Designing a minibinder against a DUF2795 domain-containing protein

The target is a DUF2795 domain-containing protein from Actinomycetes.

Target sequence: MIASWTSVQPFPHVRVELSIVTVTRIEIADAVEDAFDAPPASKEDLLAWATANSARVEVLETLGRLPDTSFRSLRELWAHLSGVPVGD

Starting binder sequence: GSSSEDEERFRRKLYLFILYIRAYRSLKKRAREKPSPKIEKAIEKMEEILAEEFEELIEEALA

Predicted complex (target, then binder):
Amino acid sequence: MIASWTSVQPFPHVRVELSIVTVTRIEIADAVEDAFDAPPASKEDLLAWATANSARVEVLETLGRLPDTSFRSLRELWAHLSGVPVGD
Amino acid sequence: GSSSEDEERFRRKLYLFILYIRAYRSLKKRAREKPSPKIEKAIEKMEEILAEEFEELIEEALA
């Protein structure tokens, strides 16, 4: 049966290209969503969950620009990351 | 290569290792406050990352 063959892994070089792509808010949100299971989330909580979710180094460096405070929701991050595009 | 470029690359890896340590400590603190299977999995993954990054740092420092 090959009906599920269409879920075969993407090409490896597509993932390599992502390492040089600009960080987006969608990428950040995906990396840190687990931190908001127990709000508020500190900057260190965001870094911890992003790392545990295998976020690339560029995401960690972007999170490093956040103030050393706690955040009640993902929405609160964006005020501090105004230069980060939403992404597609 | 340049020894200056090698030093910059090593310092960036060291900075990232320190970020991993800070993240790990926060995760361990959260686990003590509210244990769960999800956070235990995250800690296990973090420990694997830390072990790998530490070995890489030591090898580069001794090279």
């Amino acid at each position: 049966m090959i009906a599920s063959w269409t879920s075969v892994q993407p090409f490896p070089h597509v993932r390599v290209e992502l390492s040089i792509v600009t960080v987006t808010r969608i990428e950040i949100a995906d990396a840190v969503e687990d931190a908001f299971d127990a709000p508020p989330a500190s900057k260190e909580d965001l870094l911890a969950w992003a790392t545990a979710n295998s976020a690339r180094v560029e995401v960690l460096e972007t999170l490093g620009r956040l103030p050393d405070t706690s955040f009640r929701s993902l929405r609160e991050l964006w005020a501090h990351l105004s230069g980060v595009p939403v992404g597609d | 290569g340049s020894s200056s470029e090698d030093e910059e690359r090593f310092r960036r890896k060291l900075y990232l290792f320190i970020l991993y340590i800070r993240a790990y400590r926060s995760l361990k603190k959260r686990a003590r406050e509210k244990p769960s299977p999800k956070i235990e999995k995250a800690i296990e993954k973090m420990e694997e990352i830390l072990a790998e990054e530490f070995e890489e740092l030591i090898e580069e420092a001794l090279a």

All structures here are predicted, and every verdict on binding is computed from them rather than measured.

Does Leu16Arg/Lys45Ser favour binding or disfavour it? In the starting binder, our first parent, Leu16 in helix 1 rests against the target's Val57, and Lys45 in helix 2 hydrogen-bonds to the target's Ser54. The pair is predicted to disfavour it. The design has no reliable placement on the target. Putting a charge against a nonpolar valine may be costly, but this design cannot separate the two mutations.

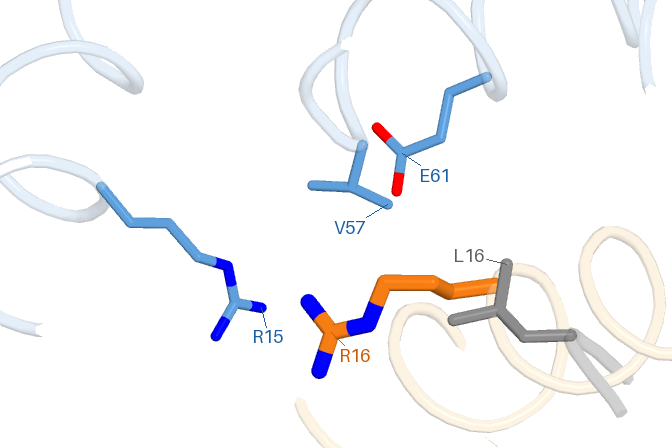
Leu16Arg is shown with target Arg15, Val57 and Glu61, the old side chain in gray, the new one in orange and the target's residues in blue. These views use one predicted model apiece and draw its polar contacts as dashes; some don't hold up in repeat predictions, and the text doesn't count them.

Binder Lys38, in helix 2, forms a salt bridge with target Asp34 and lies against target Trp49. Does Lys38Tyr render the binder less effective? Yes, far less effective, by prediction. No dependable binding arrangement emerges. Tyrosine cannot supply the positive charge, and its ring may fit poorly where a flexible chain lay.

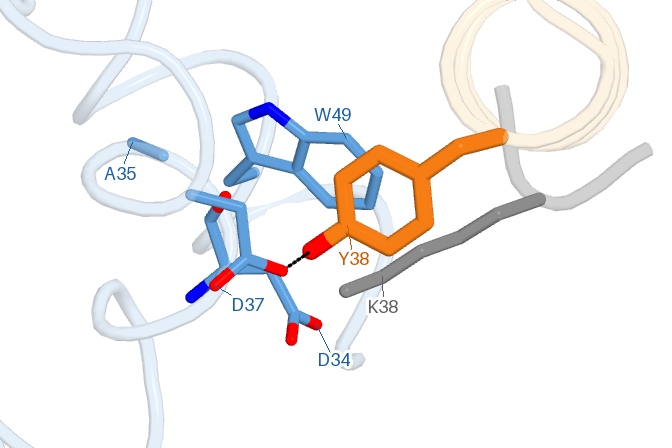
Lys38Tyr is shown with target Asp34, Ala35, Asp37 and Trp49.

Would Leu27Glu, which replaces a helix 1 leucine touching target Ala48, make the binder better? Probably not; it looks far worse in the model. Its new contacts are uncertain, but a carboxylate would likely pay heavily for shedding water against a nonpolar surface.

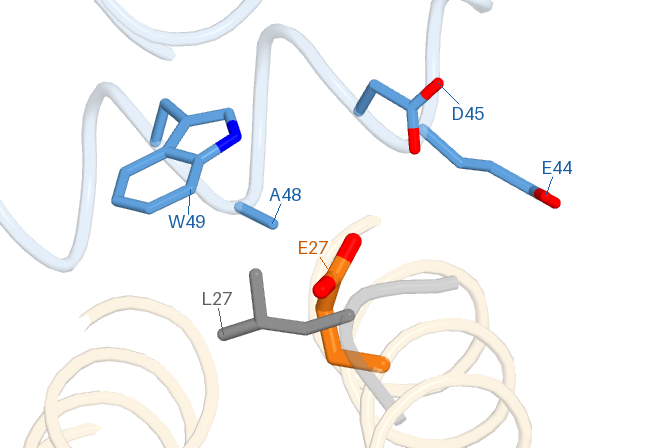
Leu27Glu is shown with target Glu44, Asp45, Ala48 and Trp49.

Binder Ala23, in helix 1, nestles against target Leu47 and Ala48. Does Ala23Thr damage binding? It does; predicted binding suffers. The design finds no convincing fit, perhaps because a branched, partly polar side chain is too bulky where the helices come close.

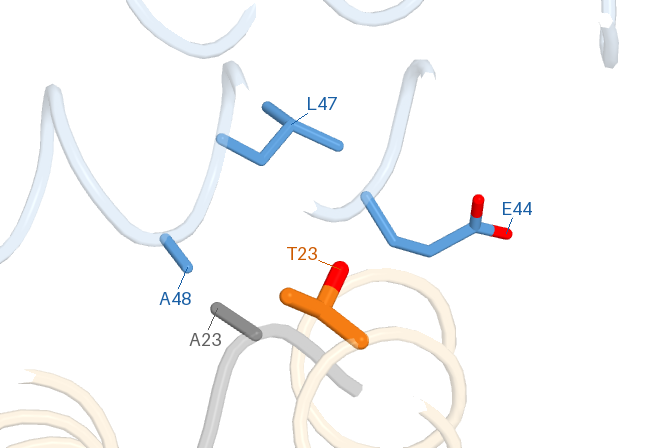
Ala23Thr is shown with target Glu44, Leu47 and Ala48.

Does Lys38Met, at the lysine that meets target Asp34 and Trp49, favour binding or disfavour it? Disfavours it, the prediction says, and the docking is uncertain. Methionine resembles lysine's long hydrocarbon stem but lacks its charge, which suggests that the salt bridge matters.

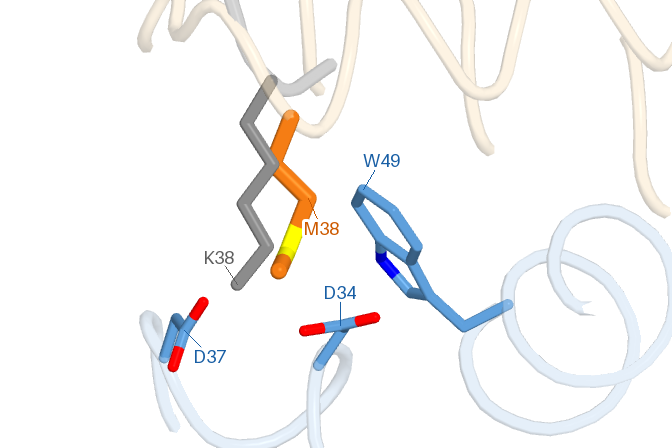
Lys38Met is laid onto the parent's pose, with target Asp34, Asp37 and Trp49.

Does Lys45Leu, which removes the hydrogen-bond donor facing target Ser54, render the binder less effective? No; it is predicted to be about equally effective, and the parent stays. The leucine makes no lasting contact with the target, so the hydrogen bond appears dispensable.

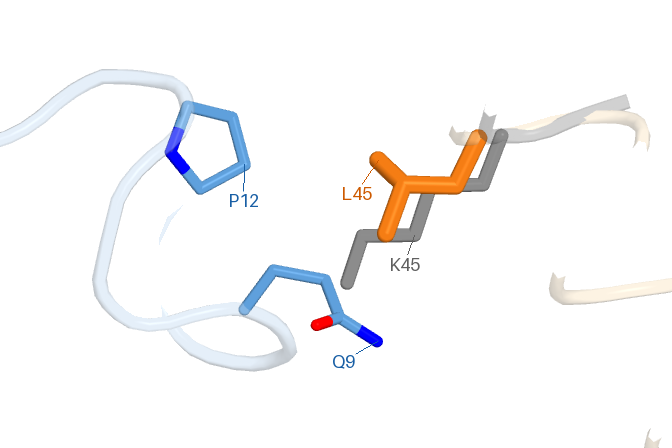
Lys45Leu is shown with target Gln9 and Pro12, the parent laid onto the new pose.

Would Lys45Tyr, replacing that same partner of target Ser54 with an aromatic residue, make the binder better? Probably not; modelled binding looks unchanged, and the mutation is not kept. The tyrosine leans on target Thr51, apparently trading one modest contact for another. This tolerance points to Leu16Arg as the likelier problem in the first design.

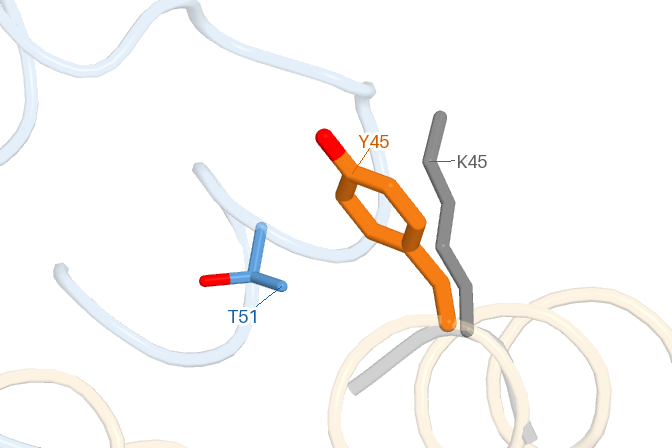
Lys45Tyr is shown with target Thr51, the parent laid onto the new pose.

Does Lys38Pro, again replacing the partner of target Asp34 and Trp49, damage binding? It does; computed binding suffers, and the complex is poorly defined. Proline can distort a helix, but the simplest inference is that all three replacements fail for want of lysine's charge.

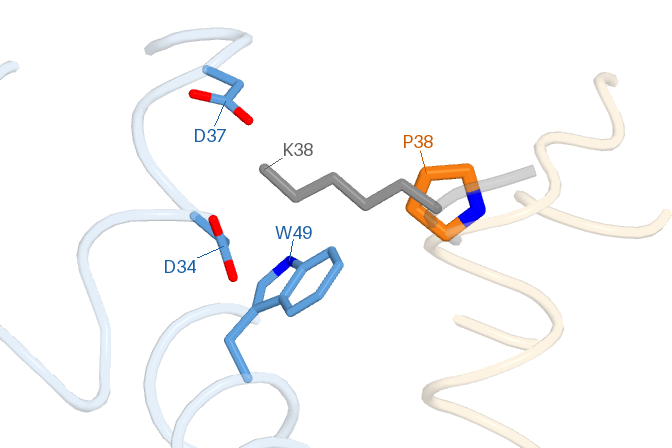
Lys38Pro is shown with target Asp34, Asp37 and Trp49.

Does Leu27Val, which keeps a nonpolar residue opposite target Ala48, favour binding or disfavour it? The model says it disfavours it. No trustworthy contacts can be read, but valine is shorter and less suited to helices, so being hydrophobic may not be enough here.

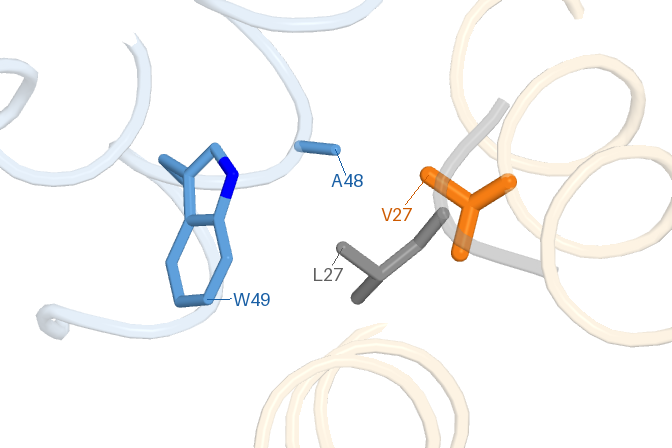
Leu27Val is shown with target Ala48 and Trp49.

Binder Met46, in helix 2, touches target Thr51. Does Met46Val render the binder less effective? No, it is predicted to be far more effective, and this design becomes the parent. Valine contacts both Thr51 and Ala52 of the target. Elsewhere, binder Arg12 gains a salt bridge to target Glu58, and binder Leu19 now meets target Leu47 and Leu60. The compact side chain probably lets both helices seat more snugly.

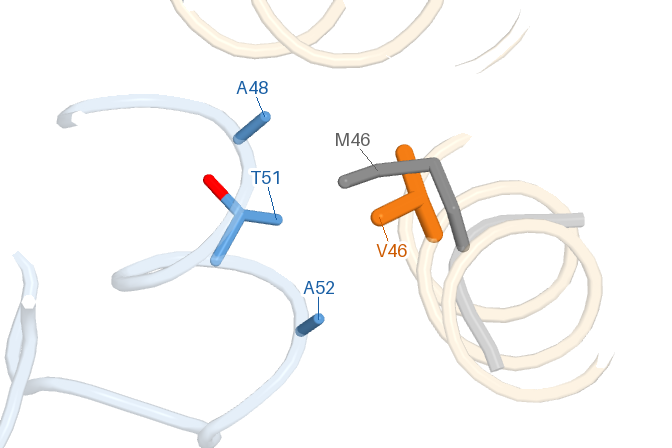
Met46Val is shown with target Ala48, Thr51 and Ala52.

Would Arg22Leu/Lys28Leu, both in helix 1, make the binder better? Binder Arg22 lies along target Glu44 and forms salt bridges with it and target Asp68, while sitting near the like charge of target Lys43; binder Lys28 has no consistent target contact. Probably, yes: predicted binding improves, and this becomes the parent. Binder Leu22 touches target Glu44 and Leu47, binder Arg25 takes up a salt bridge with that glutamate, and Leu28 still lacks a regular partner. Less repulsion and added nonpolar contact could explain the gain, though neither mutation is tested alone.

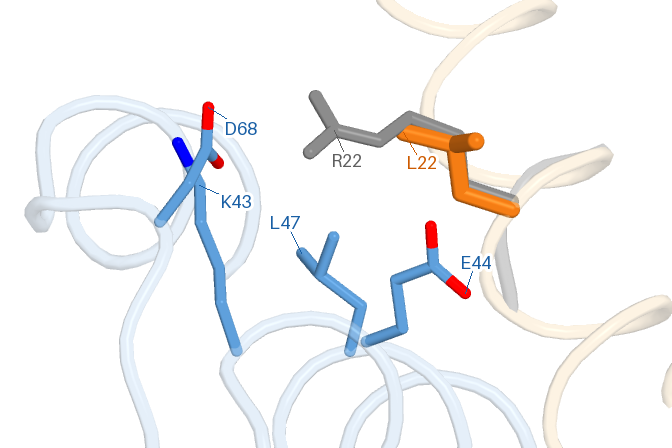
Arg22Leu is shown with target Lys43, Glu44, Leu47 and Asp68.

Does Ala23Gly, which removes the methyl group facing target Leu47 and Ala48, damage binding? It doesn't; predicted binding is stable, and the parent is retained. Glycine only grazes target Glu44, Leu47 and Ala48. Taken with the threonine result, this suggests that smallness matters more here than the methyl's contacts.

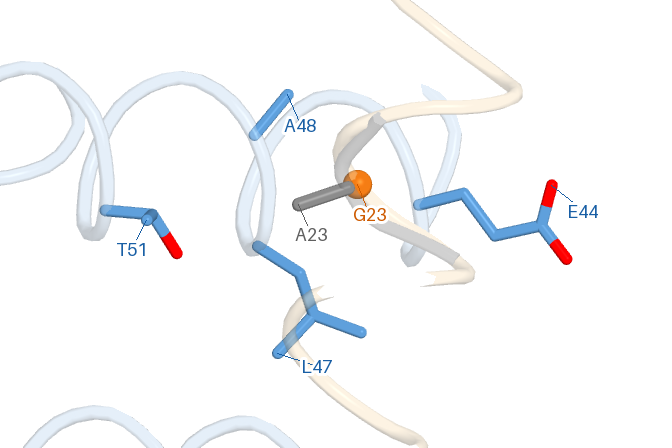
Ala23Gly is shown with target Glu44, Leu47, Ala48 and Thr51.

Binder Glu8, in helix 1, has no persistent contact with the target. Does Glu8Ala favour binding or disfavour it? Neither, it seems from the prediction, so the parent stays. Alanine finds no partner either, as expected for a position away from the interface.

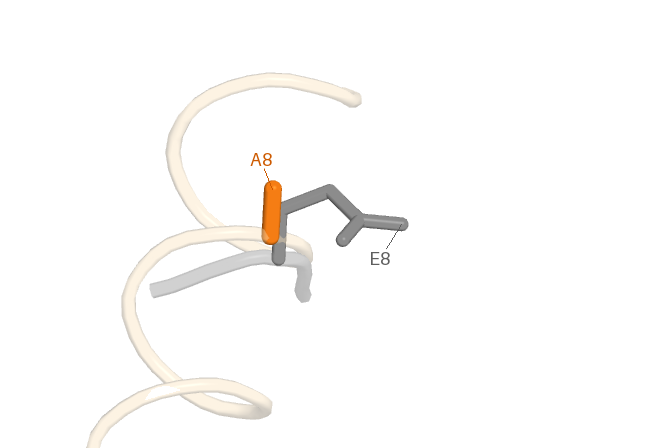
Glu8Ala is shown, with no target residue close enough to draw.

Does Ile49Val, which shortens a helix 2 side chain resting on target Thr51, render the binder less effective? No; it is computed to be about equally effective, and is not carried forward. Valine still reaches that threonine. Binder Leu22 loses its contact with target Leu47, apparently at little cost.

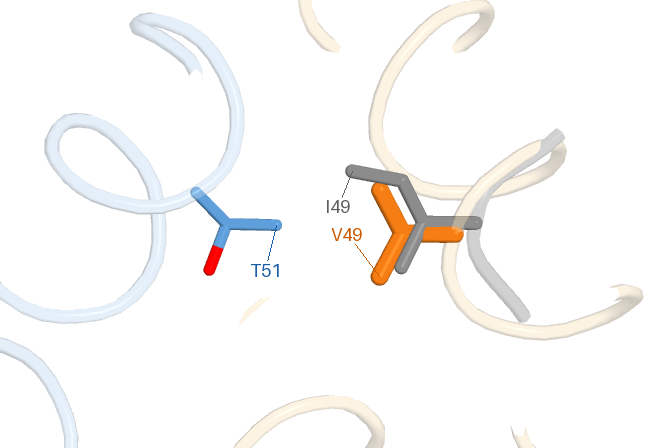
Ile49Val is shown with target Thr51.

In the current parent, Ala42 of helix 2 sits against target Trp49. Would Ala42Gly make the binder better? Probably not; predicted binding looks worse. Glycine only brushes target Thr51 and Ala52. Binder Ala23 and Leu27 lose contact with target Ala48 and Trp49 respectively, and binder Arg30 loses its hydrogen bond to the backbone of target Ala38. In exchange, binder Tyr15 hydrogen-bonds to the backbone of target Gly64, binder Lys38 does so to target Asn53, and binder Tyr20 touches target Val57. Losing the methyl may loosen the helix and shift the binder into a poorer fit.

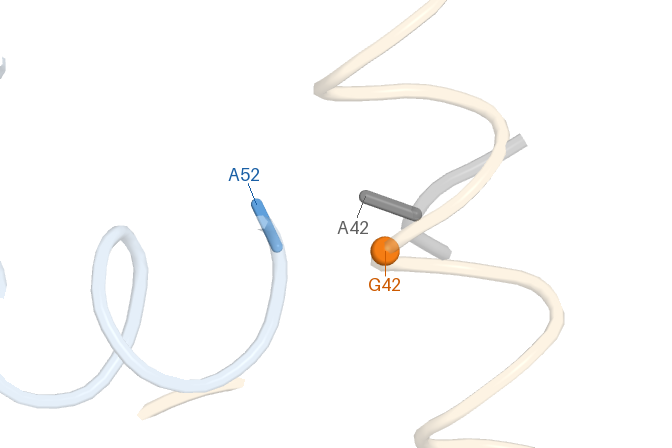
Ala42Gly is shown with target Ala52, the parent laid onto the new pose.

Neither Ser2, in the binder's opening loop, nor Pro37, in its second helix, keeps any contact with the target. Does Ser2Asn/Pro37Arg damage binding? It does; predicted binding suffers greatly. Neither new residue engages the target, and binder Arg30 loses its hydrogen bond to the backbone of target Ala38, which hardly explains so large a drop. Proline may help shape the start of helix 2, but the two mutations' effects cannot be separated.

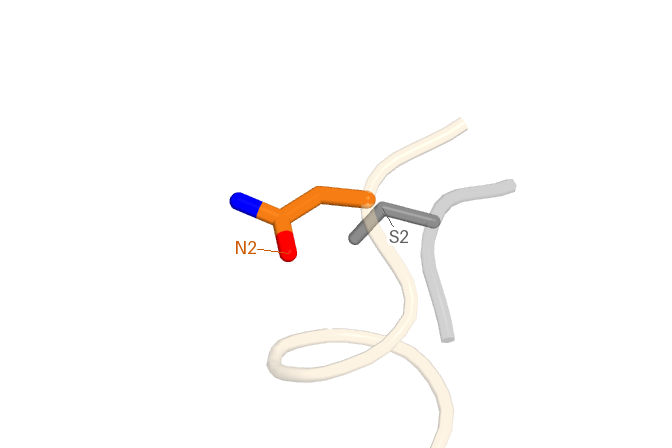
Ser2Asn is shown, with no target residue close enough to draw.

The best design carries Arg22Leu/Lys28Leu/Met46Val. It is predicted to bind far better than the start, with a confidently modelled interface.

Final binder sequence: GSSSEDEERFRRKLYLFILYILAYRSLLKRAREKPSPKIEKAIEKVEEILAEEFEELIEEALA

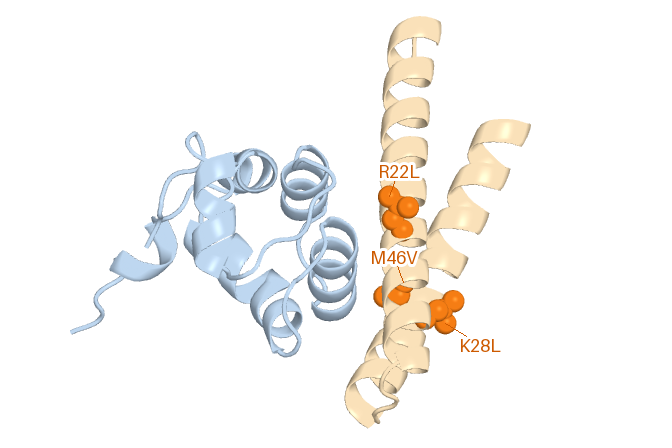
The final complex is shown with the target in pale blue, the binder in pale orange and the side chains that differ from the start as orange spheres.

The predictions favour a close-fitting, largely nonpolar face. On helix 1, binder Leu16, Leu19, Tyr20, Leu22, Ala23 and Leu27 cover a target patch that includes Leu47, Ala48, Trp49, Val57 and Leu60. On helix 2, binder Ile39, Ala42, Val46 and Ile49 cover target Trp49, Thr51 and Ala52. Size appears decisive: the binder does best with a tiny residue at 23, leucine at 27, alanine rather than glycine at 42, and compact valine rather than methionine at 46.

Around that face, the models favour positive binder residues opposite the target's acids: Arg12 with Glu58 and Glu61, Arg25 with Glu44, Arg30 with Asp45, and Lys38 with Asp34 and Asp37. Of these, only Lys38 is tested directly, and every replacement tried fares worse. Binder positions 8, 45 and 49 tolerate the changes tried. The predictions argue against putting charge into the nonpolar face, crowding position 23 or removing the charge at 38, and they suggest caution with Ser2 and Pro37, even though neither holds the target directly.